Interviewer: The target is a lipocalin-like domain-containing protein from Bacteroidales: MNFKGSHVLLLFFLSNLLFLSCSDDKDILKLDAESLKQTSWSGQHIESYNGGENVLYSEVGIIFYTTETGRYDLKYETDVDPSITEFEYFVDGKLLFIKNNISLGGYWLLIEKSKDKMVLEQSSGGEYSYKATLILERRH

The starting minibinder is: MSEEDKENLKVLREILKQALRLVKVPGMPDEELKDVLIGRFGDALYEAMSNEEAVAQLEKEATSDDGKRIFRLMKEVVEAR

Here is the predicted structure of the unmutated complex.
């Protein structure tokens, strides 16, 4: 092999690295606590019970303060004011775990992600199916 | 009440509040509501219901017909585990 062929290979490799560094956020379906911290989100919280016959809607806001803490607010149609909960959390790949035992507590699976949108899903096993969905948009 | 009692009562109040929203959905029978209590709240319900002071206070607060129904179902779920 000659040295000129080596330079062409290096330039090709470098140009491919530039393309890789420009990847779209929606192509990376995982959560990263460093990326979540100091971000604010709002959207819909949808709870489906009894195979979808019973659906509850609430407005949700979530602020991730640090890599381990945050706050969310929920407001159901009948509420005058939102309820506010501070929480501890961690992420692991596609999973968000909220340590709070009520409301948004538990494991959430990331099912859609783009620059300013996240969709997460939670379900429980058992005879009667339960499914919750968070449809979140980034607040700026 | 102790701080622990107050924290458990807060959990029970939130469970009752969530369940009150569900009984506004027509046709939800007691057995379905019990399954929701287990599947949605599980260990949080069991832990908070083990606190006698919190349970006694929640019983005093659950004065509506729907509130009494849900409180009874919470007890049934815990007793049956």
């Amino acid at each position: 092999m000659n040295f000129k062929g080596s330079h062409v290979l290096l330039l090709f490799f470098l140009s491919n690295l530039l393309f890789l560094s420009c990847s779209d956020d929606k192509d990376i379906l995982k959560l990263d606590a460093e990326s979540l911290k100091q971000t604010s989100w709002s959207g819909q919280h949808i709870e489906s019970y009894n195979g979808g016959e019973n659906v509850l809607y609430s407005e949700v806001g979530i602020i991730f303060y640090t890599t381990e803490t945050g706050r969310y607010d929920l407001k159901y149609e009948t509420d005058v004011d939102p309820s506010i909960t501070e929480f501890e959390y961690f992420v692991d790949g596609k999973l968000l775990f909220i340590k709070n035992n009520i409301s948004l507590g538990g494991y959430w699976l990331l099912i859609e992600k783009s620059k300013d949108k996240m969709v997460l899903e939670q379900s429980s096993g058992g005879e009667y199916s339960y499914k919750a969905t968070l449809i979140l948009e980034r607040r700026h | 009440m102790s701080e622990e009692d107050k924290e458990n009562l807060k959990v029970l109040r939130e469970i009752l509040k969530q369940a009150l929203r569900l009984v506004k959905v027509p046709g939800m029978p007691d057995e379905e509501l019990k399954d929701v209590l287990i599947g949605r709240f599980g260990d949080a319900l069991y832990e908070a219901m083990s606190n006698e002071e919190a349970v006694a206070q929640l019983e005093k607060e659950a004065t509506s017909d729907d509130g009494k129904r849900i409180f009874r179902l919470m007890k049934e779920v815990v007793e049956a585990r």

Designer: Every structure and outcome here is a computer prediction, not a laboratory measurement.

Interviewer: Does the Q18H/P26N mutant bind the target more tightly than the starting design?

Designer: Yes, it is predicted to bind far more tightly, and it becomes the best design so far. Binder Gln18, in helix 1, hydrogen-bonds to target Tyr76. His18 still rests against that ring but bonds to target Glu47 and Tyr49 instead. In the following loop, Pro26 only grazes target Asn54, whereas Asn26 sits against it and hydrogen-bonds to the target's Val55 backbone. Proline has no donor for such a bond, so both substitutions plausibly contribute.

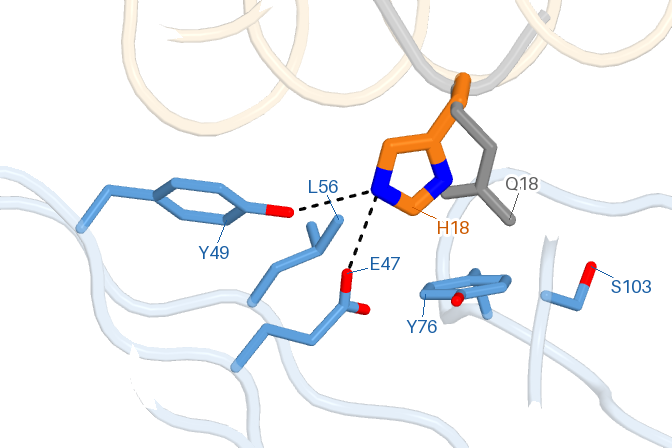
Q18H, with the old side chain gray, the new one orange, and target residues including Glu47, Tyr49 and Tyr76 blue. Dashes in these pictures mark polar contacts in a single prediction; the text counts only contacts that most of the models share.

Interviewer: Would you call M28N/D35L affinity-enhancing, affinity-reducing or affinity-neutral?

Designer: Affinity-reducing, by prediction, so it is set aside. In the binder's loop, Met28 lies against target Asn54, and Asn28 trades that packing for a hydrogen bond. In helix 2, Leu35 touches target Tyr128 just as Asp35 does. The new bond may not repay the loss of methionine's bulk, though either substitution could be responsible.

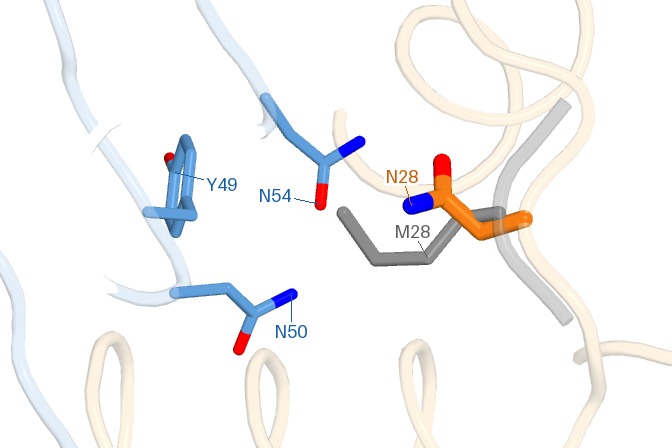
M28N beside target Tyr49, Asn50 and Asn54.

Interviewer: Does V11A/A44I bind less well than the best design so far?

Designer: No, it is expected to bind about as well, and neither substitution is kept. Shortening binder Val11 removes its contact with target Ile102, while enlarging Ala44, in helix 3, creates one with the same residue. One hydrophobic contact may replace the other, or neither may matter much.

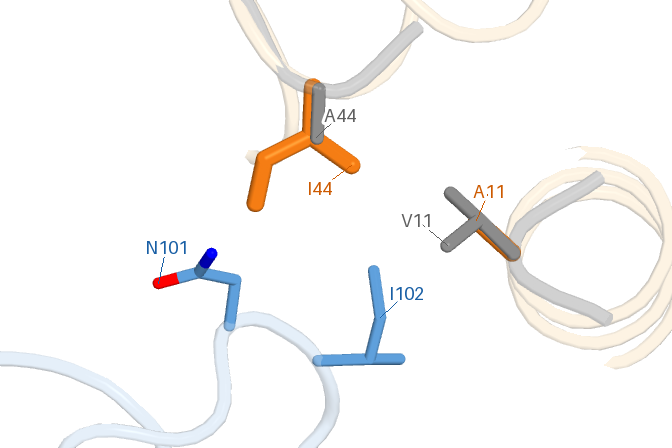
V11A/A44I near target Asn101 and Ile102.

Interviewer: How does H18D/G27N alter the interaction?

Designer: The modelled interaction is greatly diminished, so the mutant is dropped. Binder Asp18 loses histidine's hydrogen bonds to target Glu47 and Tyr49 and its contact with Tyr76, and merely brushes Leu56. A short, negative side chain probably suits a site beside a glutamate poorly. Binder position 27 makes no lasting contact either way, although replacing a loop glycine could carry its own cost.

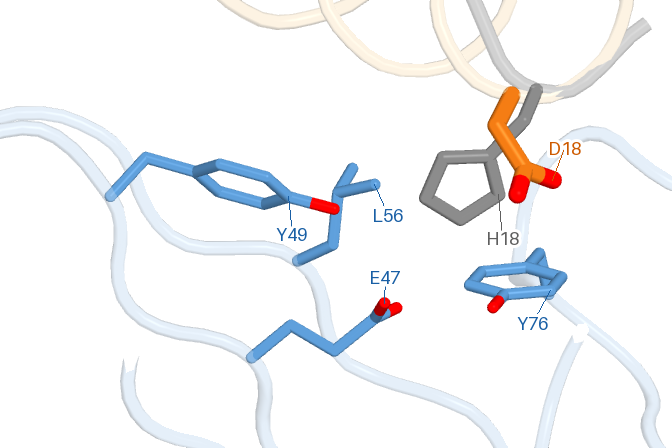
H18D among target Glu47, Tyr49, Leu56 and Tyr76.

Interviewer: Is E32Y/G39L an upgrade over the best design so far?

Designer: No, it's a predicted downgrade, and we leave it behind. In binder helix 2, Tyr32 removes a negative charge near target Glu53, leans on target Asn50 and bonds to its backbone. Leu39 gains a backbone hydrogen bond to target Ser124, which glycine scarcely reaches. Those look like gains, but binder Lys24 loses target Thr78, and binder Arg40 comes off target Tyr49. Perhaps the larger side chains disturb the overall fit.

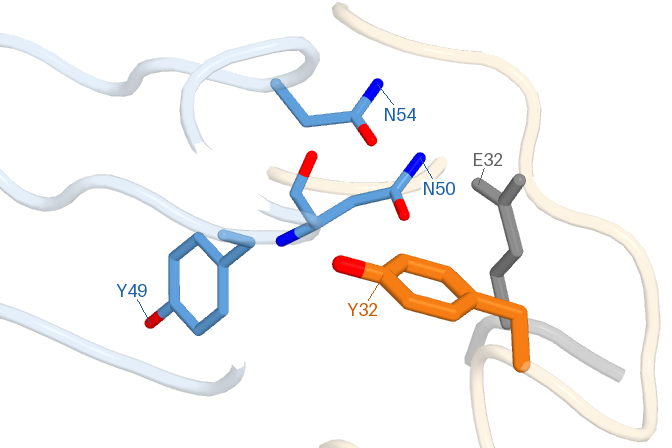
E32Y with target Tyr49, Asn50 and Asn54.

Interviewer: In your view, does E32Q/D35N push affinity up or down?

Designer: Up, according to the prediction, and this is now the best design so far. Binder Glu32 sits near the like-charged target Glu53. Neutral Gln32 hydrogen-bonds to it, and also nestles against target Asn50, bonding to it through the binder's backbone. Asn35 keeps aspartate's contact with target Tyr128 and adds a hydrogen bond to Asn50. Turning acids into amides probably relieves repulsion and supplies donors with little change in size.

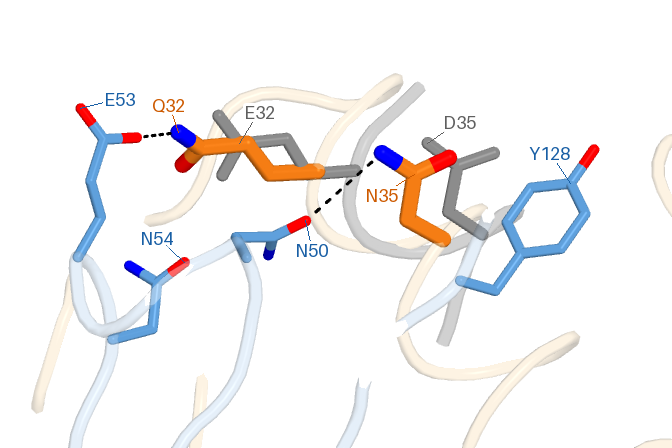
E32Q/D35N with target Asn50, Glu53, Asn54 and Tyr128.

Interviewer: Does A19L/G67A bind more tightly than that design?

Designer: No, predicted binding is essentially unchanged, so neither substitution carries forward. Binder positions 19, in helix 1, and 67, in helix 5, have no stable contact with the target before or after. Elsewhere, binder Arg21 meets target Leu56 and binder Gln32 bonds to target Asn54, without evident benefit.

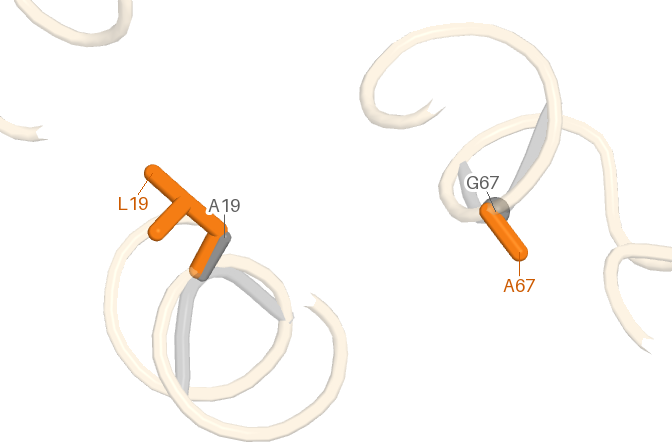
A19L/G67A, with no target residue close enough to be drawn.

Interviewer: How would you categorise V11Y/Q32L?

Designer: As affinity-reducing in the prediction, so the best design so far stands. Binder Tyr11 touches target Ile102, as valine does. Leu32 stays against target Asn50 but lacks glutamine's hydrogen bonds to it and to Glu53, and binder Asn35 also loses its bond to Asn50. This patch seems to want polar partners, which a leucine side chain cannot provide.

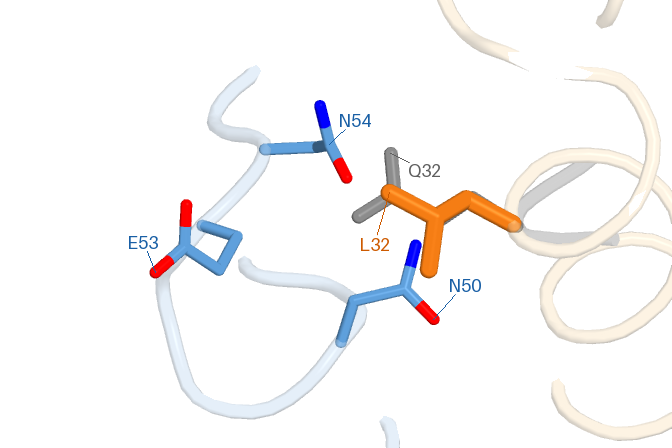
Q32L beside target Asn50, Glu53 and Asn54.

Interviewer: Does N26V/N35S bind less well than the best design so far?

Designer: Yes, less well as modelled, and it is discarded. Binder Val26 still meets target Asn54 but loses the bond to the Val55 backbone. Ser35, shorter than asparagine, no longer holds target Asn50 or Tyr128. Nearby contacts shift too, with binder Leu22 leaving target Leu56. Both substitutions remove hydrogen bonds, so either could explain the decline.

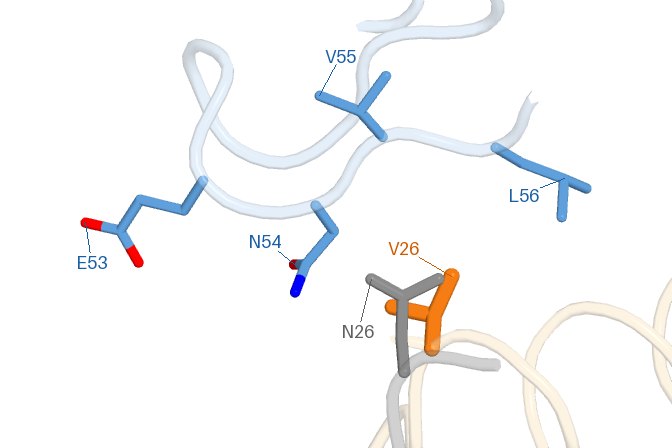
N26V alongside target Glu53, Asn54, Val55 and Leu56.

Interviewer: What does N26Y/R40W do to the interaction?

Designer: The computed interaction is greatly diminished, so both are rejected. Binder Arg40, in helix 2, hydrogen-bonds to target Tyr130 and the backbone of Ile102 and Ser103. Trp40 lies against target Tyr49, Gln122 and Tyr130 but makes none of those bonds. Tyr26 preserves the bond to target Val55, which points suspicion toward the lost arginine. However, binder Gln32 and Asn35 also lose their bonds to target Asn50.

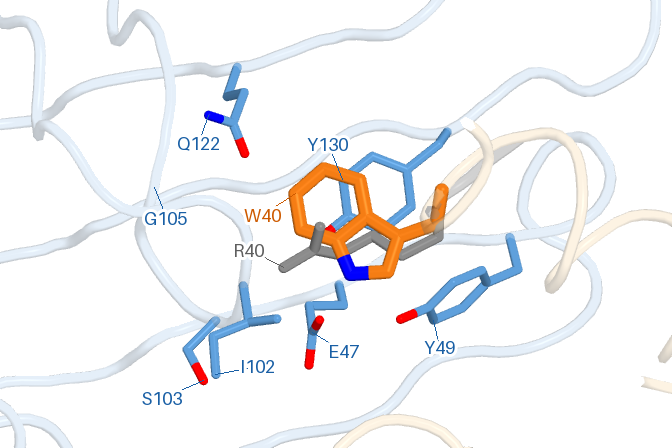
R40W among target residues including Tyr49, Ile102, Ser103, Gln122 and Tyr130.

Interviewer: Is L22I/V25N an upgrade for binding?

Designer: No, the prediction makes it a downgrade, and it isn't kept. In binder helix 1, Leu22 spans target Tyr49 and Leu56, while Ile22 reaches only Tyr49. Asn25 gives up valine's contacts with target Leu56 and Glu77, and neighbouring binder Asn26 loses its hold on target Asn54 and Val55. Poorer hydrophobic packing may unsettle the adjoining loop.

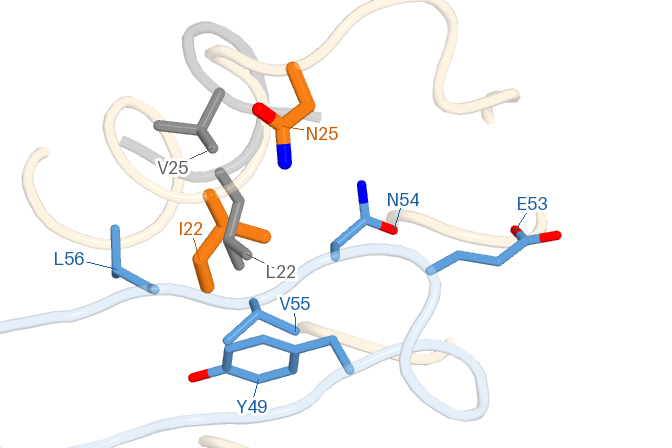
L22I/V25N near target Tyr49, Asn54, Val55 and Leu56, with the old binder laid onto the new pose.

Interviewer: Which way does P29S/G39S push affinity?

Designer: Predicted affinity goes up, making this the best design so far. Binder Gly39 only skims the target, whereas Ser39 fits against target Tyr128 and hydrogen-bonds to its backbone. A small polar side chain may suit this spot better than the earlier leucine. Binder Arg21 also gains target Leu56, while binder Val25 eases off Leu56 and Glu77. Position 29 stays out of regular contact, but removing its proline could affect the binder's loop, so the credit belongs to the pair.

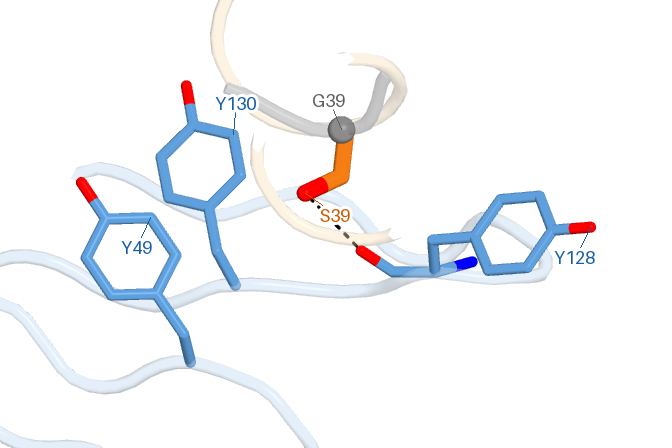
G39S with target Tyr49, Tyr128 and Tyr130.

Interviewer: Does R21Q/N35K bind more tightly than that?

Designer: No, predicted binding is far weaker, and neither is retained. Binder Arg21 forms a salt bridge with target Asp79. Gln21 keeps the packing against target Leu56 and Tyr76 and hydrogen-bonds to Thr78 and Asp79, but has no charge to pair. Lys35 still touches target Tyr128 but loses the bond to Asn50. Either loss, or both, could account for the drop.

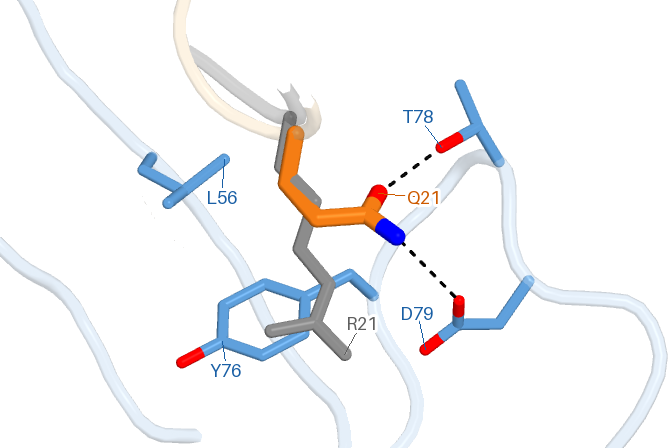
R21Q facing target Leu56, Tyr76, Thr78 and Asp79.

Interviewer: Is E14D/I38L affinity-enhancing, affinity-reducing or affinity-neutral?

Designer: Roughly affinity-neutral, as computed, so the design stays as it is. Binder Asp14 preserves glutamate's charge and its contact with target Ile102. Leu38 loses isoleucine's contact with target Tyr128, which suggests that this contact contributes little.

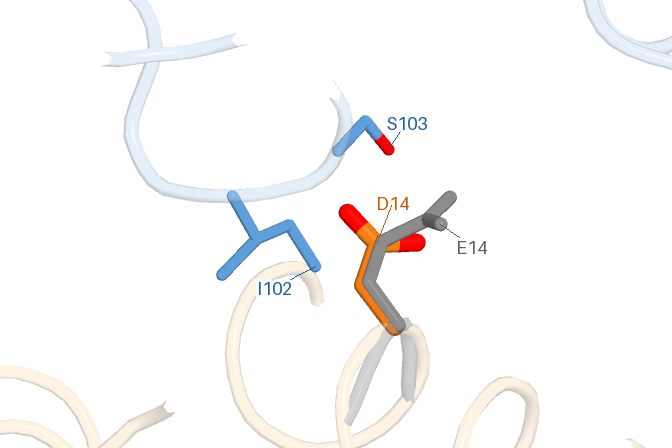
E14D near target Ile102 and Ser103.

Interviewer: Does Q32T/I38F bind less well than the best design so far?

Designer: Yes, far less well in the prediction, so it is dropped. Binder Thr32 hardly reaches target Asn50 and loses glutamine's bonds to it and to Glu53. The bond from binder Asn35 to Asn50 goes too. Phe38 loses target Tyr128, but so does Leu38 without apparent harm, so I suspect the shorter side chain at 32, without ruling out phenylalanine's bulk.

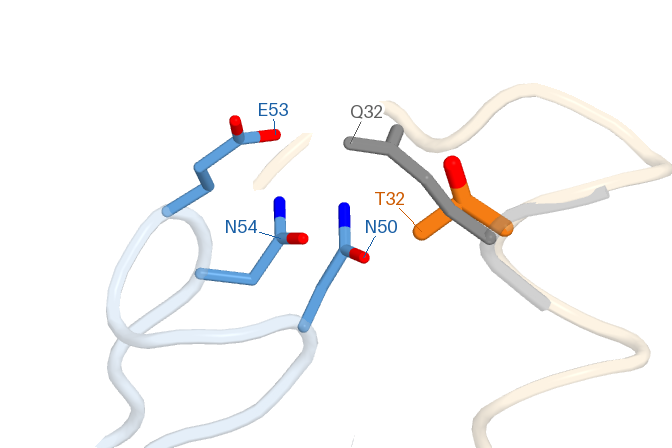
Q32T beside target Asn50, Glu53 and Asn54.

Interviewer: How does L22F/V25R change the interaction?

Designer: It is predicted to be greatly diminished, and the mutant is set aside. Binder Phe22 retains leucine's contacts with target Tyr49 and Leu56. Arg25, replacing a valine in only glancing contact, bonds to the target's Val55 backbone, while binder Asn26 loses that bond and its contact with Asn54. The larger residues may crowd the loop away. A salt bridge gained between binder Arg40 and target Glu47 evidently doesn't compensate.

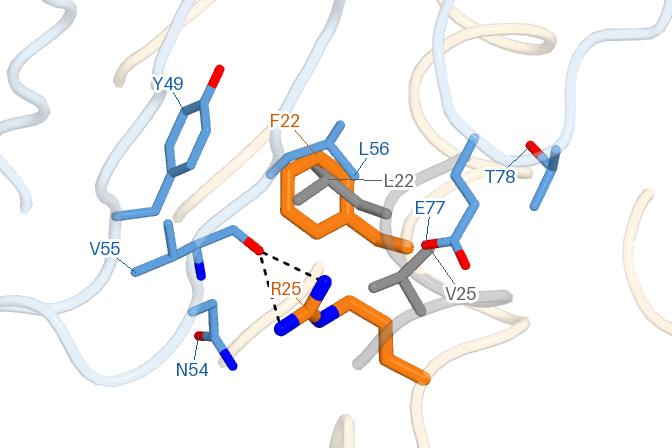
L22F/V25R with target residues including Tyr49, Asn54, Val55 and Leu56.

Interviewer: Is H18K/N26I an upgrade over the best design so far?

Designer: No, it's a large predicted downgrade, so it isn't adopted. Binder Lys18 forms a salt bridge with target Glu47 and bonds to Tyr76, but loses histidine's bond to Tyr49 and its packing against Tyr76. Ile26 touches target Asn54 without bonding to Val55. Charge pairing apparently cannot make up for losing the histidine ring and the loop's hydrogen bond together.

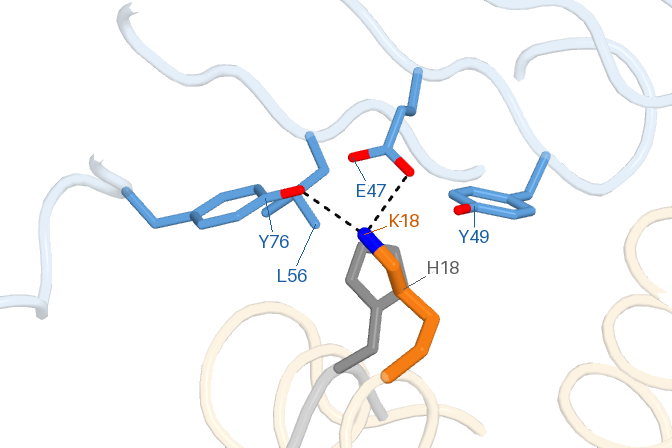
H18K among target Glu47, Tyr49, Leu56 and Tyr76.

Interviewer: Does H18F/L22N move affinity up or down?

Designer: Far down, by prediction, and neither substitution is kept. The mutant cannot be placed reliably on the target, so its contacts are unknown. Chemically, phenylalanine cannot reproduce the bonds from binder His18 to target Glu47 and Tyr49, and asparagine is probably a poor substitute for Leu22 against target Tyr49 and Leu56.

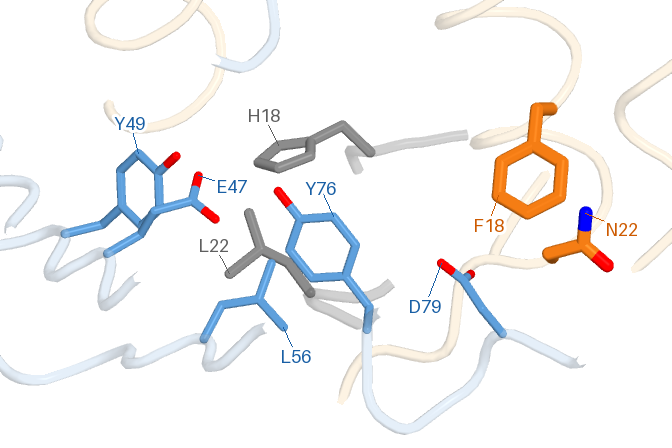
H18F/L22N laid onto the earlier design's pose, near target Glu47, Tyr49, Leu56, Tyr76 and Asp79.

Interviewer: Which design is best overall?

Designer: The one carrying Q18H/P26N/P29S/E32Q/D35N/G39S. It has a confidently modelled interface and is predicted to bind far better than the start: MSEEDKENLKVLREILKHALRLVKVNGMSDEQLKNVLISRFGDALYEAMSNEEAVAQLEKEATSDDGKRIFRLMKEVVEAR

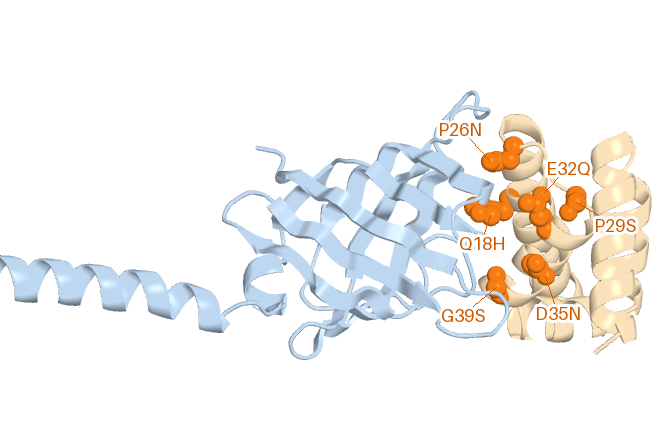
The whole final complex, with the target pale blue, the binder pale orange and side chains that differ from the start as orange spheres.

Interviewer: What does this target want from a binder?

Designer: The substitutions come in pairs, so individual preferences are inferences. On binder helix 1, the predictions favor histidine at 18, bonding to target Glu47 and Tyr49, arginine at 21 opposite target Asp79, and leucine at 22 across target Tyr49 and Leu56. In the loop, they favor asparagine at 26 for the target's Val55 backbone, and methionine at 28 against target Asn54.

On binder helix 2, they favor neutral amides, Gln32 and Asn35, around target Asn50 and Glu53, a small polar Ser39 at target Tyr128, and Arg40 lying against target Tyr49 and Tyr130 while bonding to the Ser103 backbone.

They argue against acids at binder positions 18 and 32, against exchanging these hydrogen-bonding side chains for hydrophobic ones, and against enlarging 22 and 25 together. A new contact seems to help little when it costs the binder its existing hydrogen bonds.